# Substitutions in a minibinder against an Hsp90 ATPase activator homologue

The target is a bacterial Activator of Hsp90 ATPase homologue 1/2-like C-terminal domain-containing protein.

Target sequence: MTERSVVHSTFVIERLYPAAPSKVFFALSNPDAKRHWFTDPGNPMPSRYELDFRVGGKEINAGGPKDGPIHVYTATYWDIVPDQRIVYSYDMLFGDIRISVSLATIELFAEDKSTRLVLTEQGAFLDGHDTSGTREHGTGVLLDLLGKFLRIET

Starting minibinder: GVTLEEAIEAGLEYLKEYGVPLYLWRPLVAYLMKNNPELEEELKIFEEWAEENPEEFQKRYEEVLAR

Computed backbone of the complex, before any changes:
């Protein structure tokens, strides 16, 4: 018998970046900038990255070995306030199985010459394929890569 | 039997070989156990360690990737 389940969760991640909100927003919204940092150390062979940064636009990040499981991140943007807020939804496929669906909100707050970024993510984790704890950790790694990118570009 | 260190190293090398993002390690382990039943004991040890030690897991994985 195949057992079906859904686990819902929310996590919040906060980071302080030594860059103005417009610089952080550029790194989140410009396709050339984002492809430099929106990679995980465990993904050495990205095969496709596309970003149409507008309300109704899509983002696609796909990779994986030729003869193994392909992973696909697909996002849709729903709300954009320049330099302040981005709201998007995404799903994650692994080997043609949908493992999760999420709603994510990024907020940027100016703090002197720095920016405090707050990411809030609500997810539905399907059939035990992944967990919110693992997703939160990996998302934190990506936000640390953003920080590294911002230091190099400053 | 299989030592903890041996299981850890094997698991990290599989992650590197398959090139998935760090946050997809659990679906990859499930895929590997399903398709390679002989690895189940080894991968379960890795899985338990990775779940219990996320910061050390990240650190060691980054070291493996740098090799």
């Amino acid at each position: 018998m195949t057992e079906r389940s859904v686990v819902h969760s929310t996590f919040v991640i906060e980071r302080l970046y030594p860059a103005a909100p417009s610089k952080v927003f550029f790194a989140l919204s410009n396709p050339d900038a984002k492809r430099h940092w929106f990679t995980d150390p465990g993904n050495p062979m990205p095969s496709r990255y596309e970003l149409d940064f507008r309300v109704g636009g899509k983002e696609i990040n796909a990779g994986g070995p030729k003869d193994g499981p392909i992973h696909v991140y697909t996002a849709t943007y729903w709300d954009i306030v320049p330099d302040q807020r981005i709201v998007y939804s995404y799903d994650m496929l692994f080997g043609d199985i949908r493992i999760s669906v999420s709603l994510a909100t990024i907020e940027l707050f100016a703090e002197d010459k720095s920016t405090r970024l707050v990411l809030t993510e609500q997810g539905a984790f399907l059939d035990g394929h992944d967990t919110s704890g693992t997703r939160e950790h990996g998302t934190g790694v990506l936000l640390d890569l953003l920080g590294k990118f911002l230091r190099i570009e400053t | 039997g299989v030592t903890l260190e041996e299981a850890i190293e094997a698991g990290l090398e599989y992650l590197k070989e398959y090139g998935v993002p760090l946050y997809l390690w659990r679906p990859l382990v499930a895929y590997l156990m399903k398709n390679n039943p002989e690895l189940e004991e080894e991968l379960k040890i890795f899985e338990e360690w990775a779940e219990e030690n996320p910061e050390e897991f990240q650190k060691r994985y980054e070291e493996v990737l740098a090799r």

All structures and binding outcomes here are computed estimates, and none has been measured.

## Step 1: Y23F/Y31F

The binder's loop residue Tyr23 rests against target Met92, Gly138 and Leu142, while its Tyr31, in helix 2, meets target Pro69. What happens when both lose their hydroxyls?

Prediction: The variant ranks lower than the starting design, which remains the baseline. It has no reliable docked structure, leaving it unclear whether either hydroxyl matters alone.

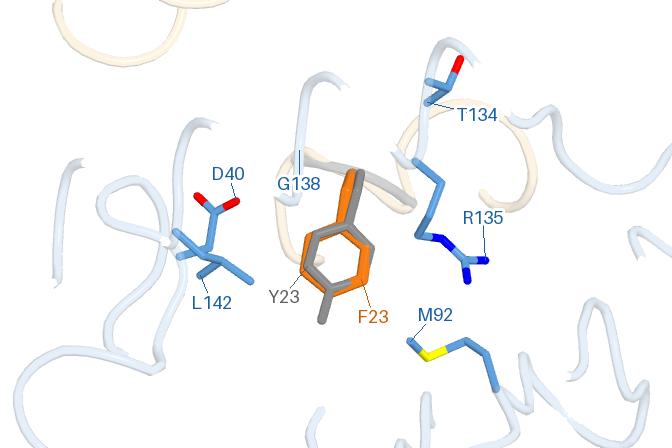
Y23F near target Met92, Gly138 and Leu142, with the old side chain gray, the new one orange and target residues blue. Here and below, any dashes link polar atoms that lie close in one sampled model; a bond that most other predictions lack is treated as absent in the text.

## Step 2: G19A/P27K

Binder Gly19, in the loop, grazes target Gly42, Asn43 and His71; binder Pro27, in helix 2, lies against target Phe94. How do an added methyl group and a lysine fare?

Prediction: The pair comes out far behind, with no dependable placement on the target. Flexible, charged lysine may be a poor substitute for proline's compact ring beside an aromatic residue.

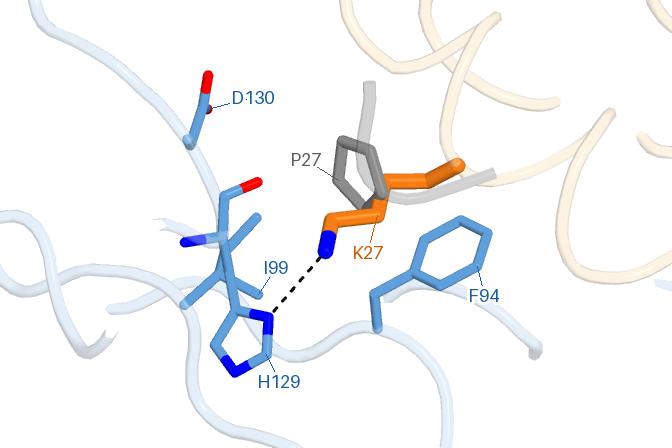
P27K near target Phe94, Ile99 and Asp130.

## Step 3: Y23T/W25N

Binder Tyr23 covers target Met92, Gly138 and Leu142, and Trp25, in the binder's helix 2, leans on target Thr134. What do small polar residues do here?

Prediction: This is a large predicted loss, and the binding geometry becomes uncertain. Removing both rings probably takes away too much packing surface.

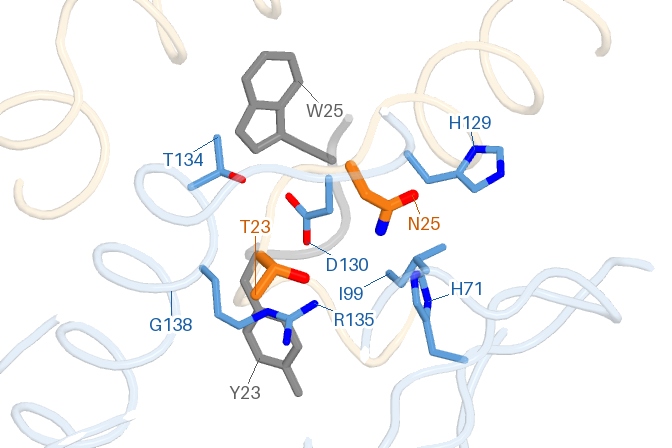
Y23T/W25N near target Thr134, Arg135 and Gly138.

## Step 4: L22V/L24R

In the binder's loop, Leu22 touches target Val141 and hydrogen-bonds through its backbone to target Asp40. Nearby Leu24 contacts the target's His71, Met92 and Phe94. How does shortening one and charging the other turn out?

Prediction: The variant is far inferior by the score and cannot be docked with confidence. Arginine may be costly to bury on this largely nonpolar patch, and valine may lack reach.

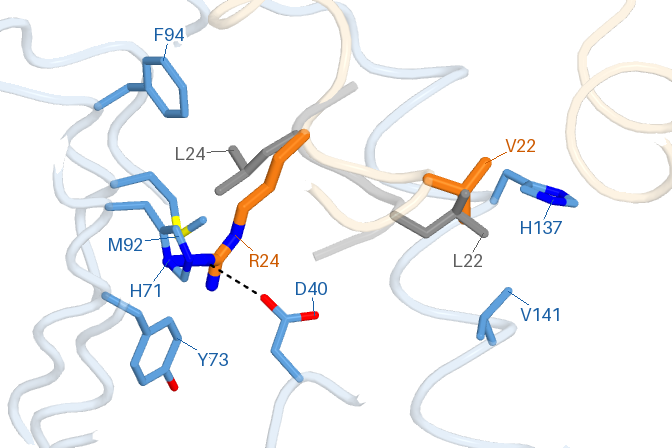
L22V/L24R near target Asp40, His71, Phe94 and Val141.

## Step 5: Y23F/W25Y

Binder Tyr23 sits on target Met92, Gly138 and Leu142, and binder Trp25 on target Thr134. What if each becomes a different aromatic residue?

Prediction: The pair is predicted to strengthen binding and becomes the baseline. Phe23 lies against target Thr134 and Gly138, and Tyr25 retains the Thr134 contact, which binder Arg26 loses. Slightly smaller rings may fit this target helix better. Since Y23F also appeared in step 1, suspicion there shifts toward Y31F, though neither is tested alone.

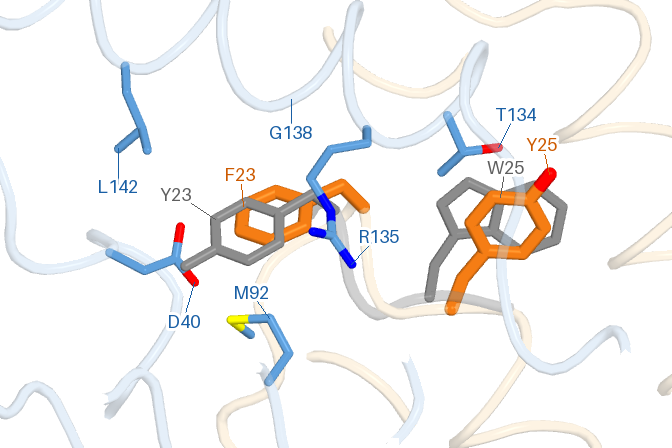
Y23F/W25Y near target Thr134, Gly138 and Leu142.

## Step 6: P27R/P54G

Binder Pro27 contacts target Phe94, and Pro54, in the binder's helix 4, contacts target His137. What follows from exchanging these rigid residues for flexible ones?

Prediction: The design ranks much lower, and no trustworthy complex emerges. Lost ring packing, a looser backbone or both could be responsible.

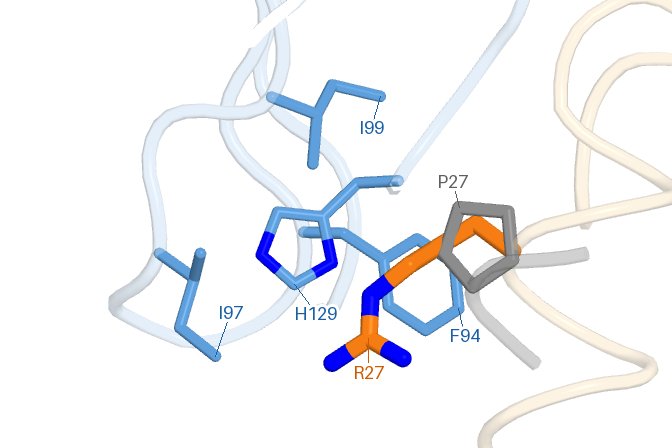
P27R near target Phe94, Ile97 and Ile99.

## Step 7: L15T/G19N

Leu15, in the binder's helix 1, brushes target Gly42, and binder Gly19 skims target Gly42, Asn43 and His71. What difference do polar side chains make?

Prediction: The ranking is essentially unchanged, so the baseline stays. Thr15 makes no lasting contact, while Asn19 hydrogen-bonds to target Asn43 and rests on Gly64. Binder Gln58 loses its hydrogen bond to target His137, and binder Tyr61 its packing against target Gly42, so gains and losses may cancel.

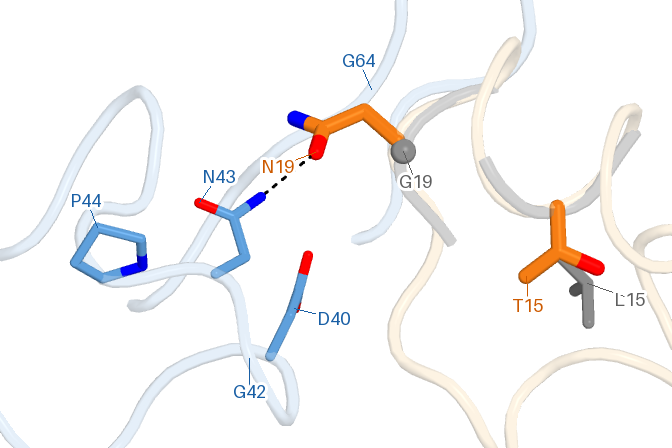
L15T/G19N near target Gly42, Asn43 and Gly64.

## Step 8: P21N/P27A

The binder's loop residue Pro21 lies against target Asp40 and His71, and its Pro27 against target Phe94. How do asparagine and alanine compare?

Prediction: They fall far behind, without a credible binding arrangement. Alanine is small and uncharged, hinting that size and charge are not the whole story at position 27, although P21N could also be responsible.

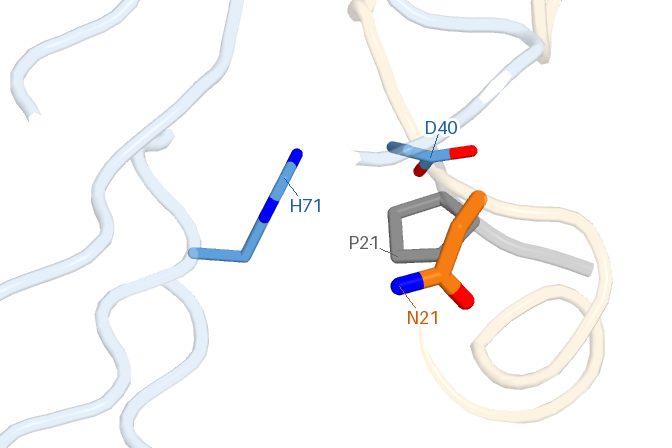
P21N near target Asp40 and His71.

## Step 9: Y18W/P54L

Tyr18, in the binder's helix 1, covers target Pro65 and Pro69, while binder Pro54 meets target His137. What do bulkier hydrophobic residues bring?

Prediction: The variant ranks about level and is not carried forward. Trp18 and Leu54 keep the same partners, while binder Phe23 loses its packing with target Thr134. Both sites appear to accept extra bulk without profiting from it.

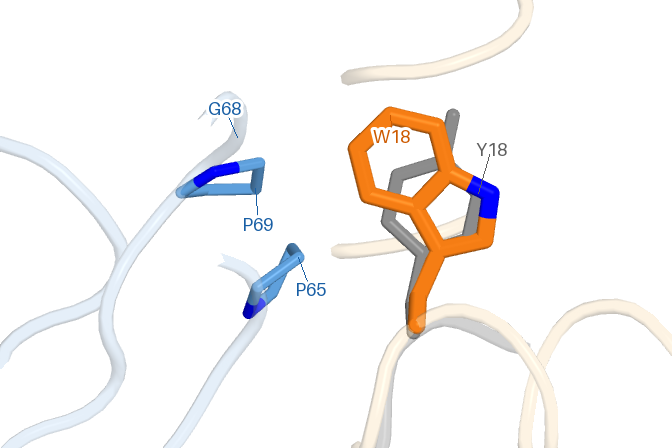
Y18W near target Pro65, Gly68 and Pro69.

## Step 10: P27W/P54N

Binder Pro27 and Pro54 touch target Phe94 and His137, respectively. How does the design respond to a large aromatic at the first and an amide at the second?

Prediction: Binding is predicted to weaken greatly, and the docking is unreliable. Tryptophan could in principle stack with target Phe94, but may not reproduce proline's close fit or backbone constraint. Asn54 may contribute too.

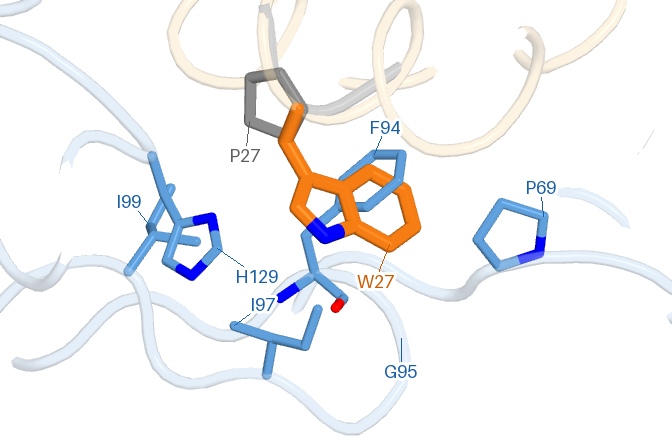
P27W near target Phe94, Ile97 and Ile99, with the variant laid onto the earlier design's pose.

## Step 11: K16M/Y25T

Lys16, in the binder's helix 1, has no consistent target partner, whereas binder Tyr25 leans on target Thr134. Where do methionine and threonine leave the design?

Prediction: It comes out behind. Met16 only grazes target Pro44, and Thr25 makes no stable contact. Binder Arg26 gains a hydrogen bond to the target's Gly128 backbone, but binder Phe23 and Tyr61 lose their packing on target Thr134 and Gly42, respectively. Threonine is probably too short to replace the ring.

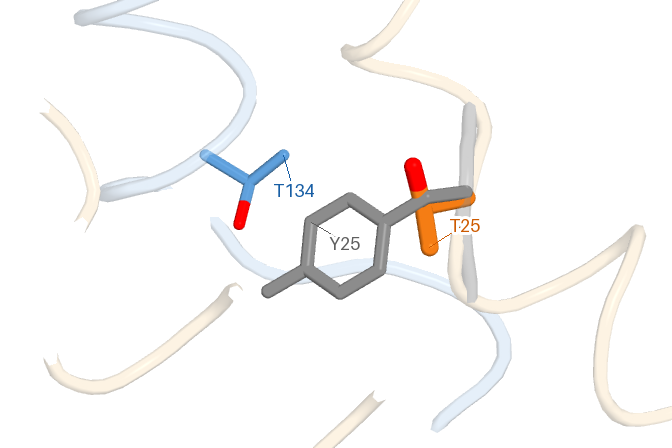
Y25T near target Thr134.

## Step 12: Y18M/Y61L

Binder Tyr18 spans target Pro65 and Pro69, and Tyr61, in the binder's helix 4, rests on target Gly42. What if both become nonaromatic but hydrophobic?

Prediction: The result is a predicted loss. Met18 still reaches both prolines, but Leu61 makes only glancing contact with target Gly42. Flat rings may cover proline rings and exposed glycine backbone more effectively.

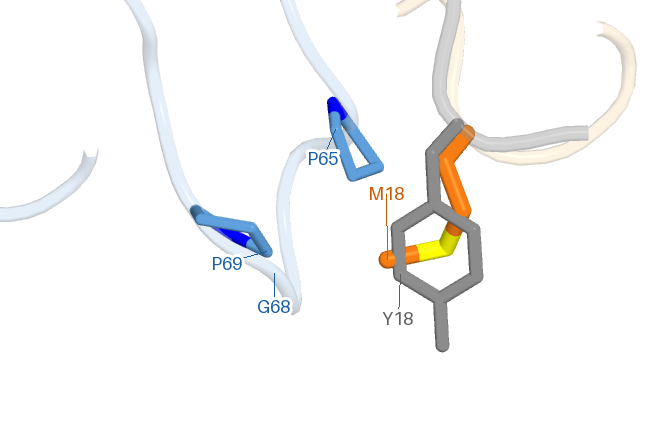
Y18M near target Pro65, Gly68 and Pro69.

## Step 13: F23L/R26N

Binder Phe23 contacts target Thr134 and Gly138. Arg26, in the binder's helix 2, lightly touches the target's His129, Asp130, Thr131 and Thr134. How do shorter side chains perform?

Prediction: They are inferior by the score. Leu23 packs only against target Gly138. Asn26 hydrogen-bonds to target Thr134, while binder Gln58 loses its bond to target His137. The new bond apparently cannot offset these losses.

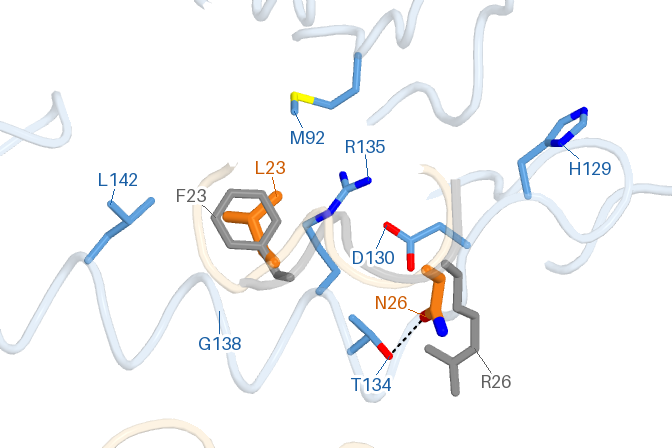
F23L/R26N near target Asp130, Thr134 and Gly138.

## Step 14: P27A/Y31A

On the binder's helix 2, Pro27 meets target Phe94 and Tyr31 meets target Pro69. What is the effect of trimming both to alanine?

Prediction: The variant ranks far lower and finds no convincing position on the target. Alanine favors helices, but probably offers too little surface to replace these ring-to-ring contacts.

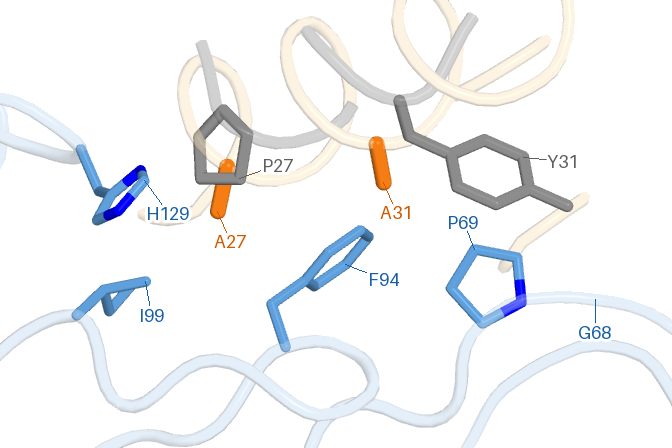
P27A/Y31A near target Pro69 and Phe94.

## Step 15: F23I/Y25V

Binder Phe23 lies on target Thr134 and Gly138, with binder Tyr25 also on Thr134. How do branched aliphatic residues compare?

Prediction: They come out behind. Ile23 contacts target Arg135 and Gly138, but Val25 has no regular partner. Binder Arg26 gains a hydrogen bond to the target's Gly128 backbone, and binder Val20 loses its packing with target Phe94. Valine thus mirrors threonine in step 11, suggesting that position 25 needs reach more than hydrophobicity alone.

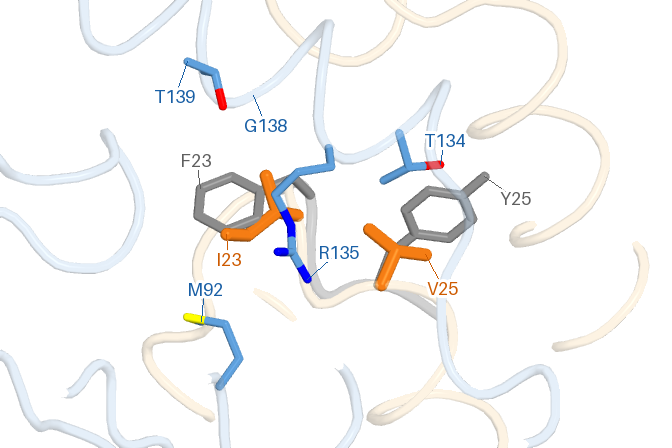
F23I/Y25V near target Thr134, Arg135 and Gly138.

## Step 16: Y18P/F23L

Binder Tyr18 covers target Pro65 and Pro69, and binder Phe23 covers target Thr134 and Gly138. What happens with proline and leucine in their places?

Prediction: Binding is predicted to weaken, and both new residues merely brush the target. Binder Gly19 gains backbone hydrogen bonds to target Gly64 and His71, and binder Arg26 regains target Thr134. However, the binder's Val20, Gln58 and Leu65 lose interactions with target Phe94, His137 and Gly42, respectively. The lost packing probably outweighs the added bonds.

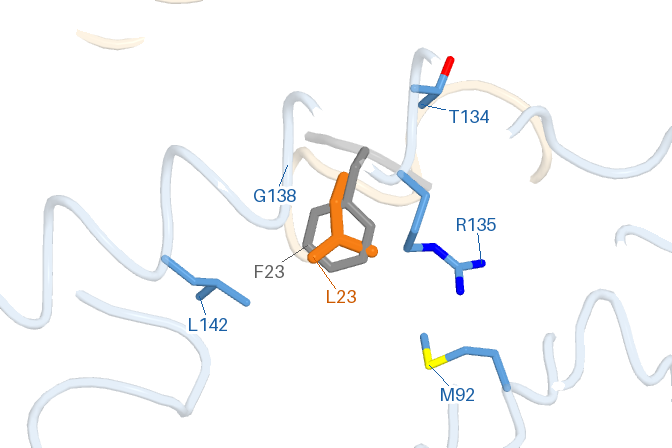
F23L near target Met92, Gly138 and Leu142.

## Step 17: P21G/L24Y

In the binder's loop, Pro21 rests on target Asp40 and His71, and Leu24 on target His71 and Met92. What comes of removing one ring and introducing another?

Prediction: This is a large predicted gain, and the variant becomes the baseline. Tyr24 spreads across target Asp40, His71, Met92, Phe94 and Ile99. The binder's backbone gains hydrogen bonds from Gly19 to target Asn43, from Gly21 to target Asp40, and from Leu22 to target Asp40 and the Pro41 backbone. Binder Val20 and Phe23 lose packing with target Phe94 and Thr134, respectively. Glycine may let the loop settle closer while tyrosine fills more space, but their contributions cannot be separated.

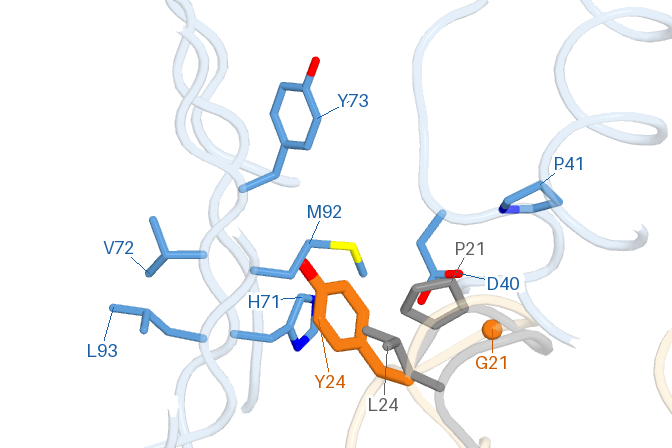
P21G/L24Y near target Asp40, His71 and Met92.

## Step 18: E17I/L22A

Glu17, in the binder's helix 1, grazes target Met45 and Pro65. Binder Leu22 contacts target Pro41, Gly138 and Val141, and its backbone bonds to Asp40 and Pro41. How do isoleucine and alanine fare?

Prediction: The pair ranks far lower, so the baseline stands. Ile17 makes the same faint contacts. Ala22 keeps the backbone bonds and the Pro41 packing but no longer reaches target Gly138 or Val141, the likeliest cause of the drop.

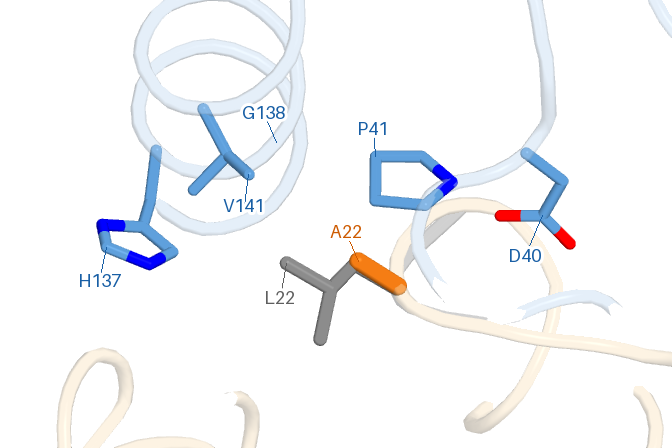
L22A near target Pro41, Gly138 and Val141.

## The final design and what the predictions favor

The best design comes from step 17 and carries P21G/Y23F/L24Y/W25Y. It ranks far above the start, with a confidently predicted interface.

Final sequence: GVTLEEAIEAGLEYLKEYGVGLFYYRPLVAYLMKNNPELEEELKIFEEWAEENPEEFQKRYEEVLAR

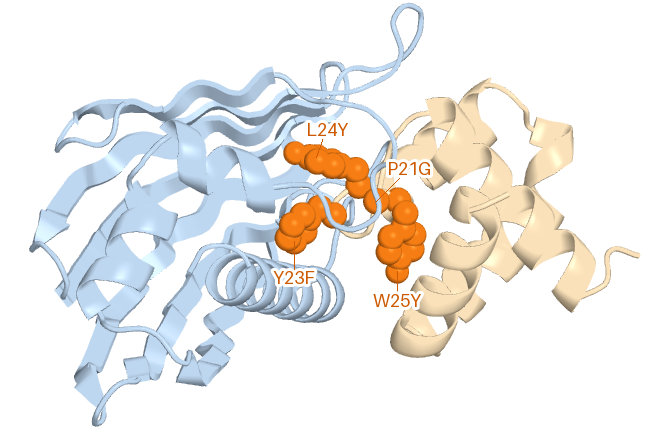
The whole final complex, with the target pale blue, the binder pale orange and side chains that differ from the start as orange spheres.

The predictions favor a binder loop that bonds through its backbone to target Asp40, Pro41 and Asn43, with glycine at binder position 21 and large side chains following it. Binder Leu22 reaches target Val141. In the final model, binder Phe23 nestles among target residues including Met92, Gly138, Thr139 and Leu142, while binder Tyr24 covers target His71, Phe94 and Ile99.

In the binder's helix 2, they favor a ring at position 25 against target Thr134, proline at 27 against target Phe94 and Ile99, and tyrosine at 31 against target Pro69 and Phe94. Binder Arg26 adds a salt bridge to target Asp130. Aromatics at binder positions 18 and 61 appear to suit target Pro69 and Gly42.

Substitutions always come in pairs here, so single-position preferences remain inferences. With that caution, the predictions argue against replacing binder Pro27, shortening Leu22, putting arginine at 24, or removing the aromatic rings at 18, 23 and 25. Extra hydrogen bonds do not appear to make up for lost packing on this target.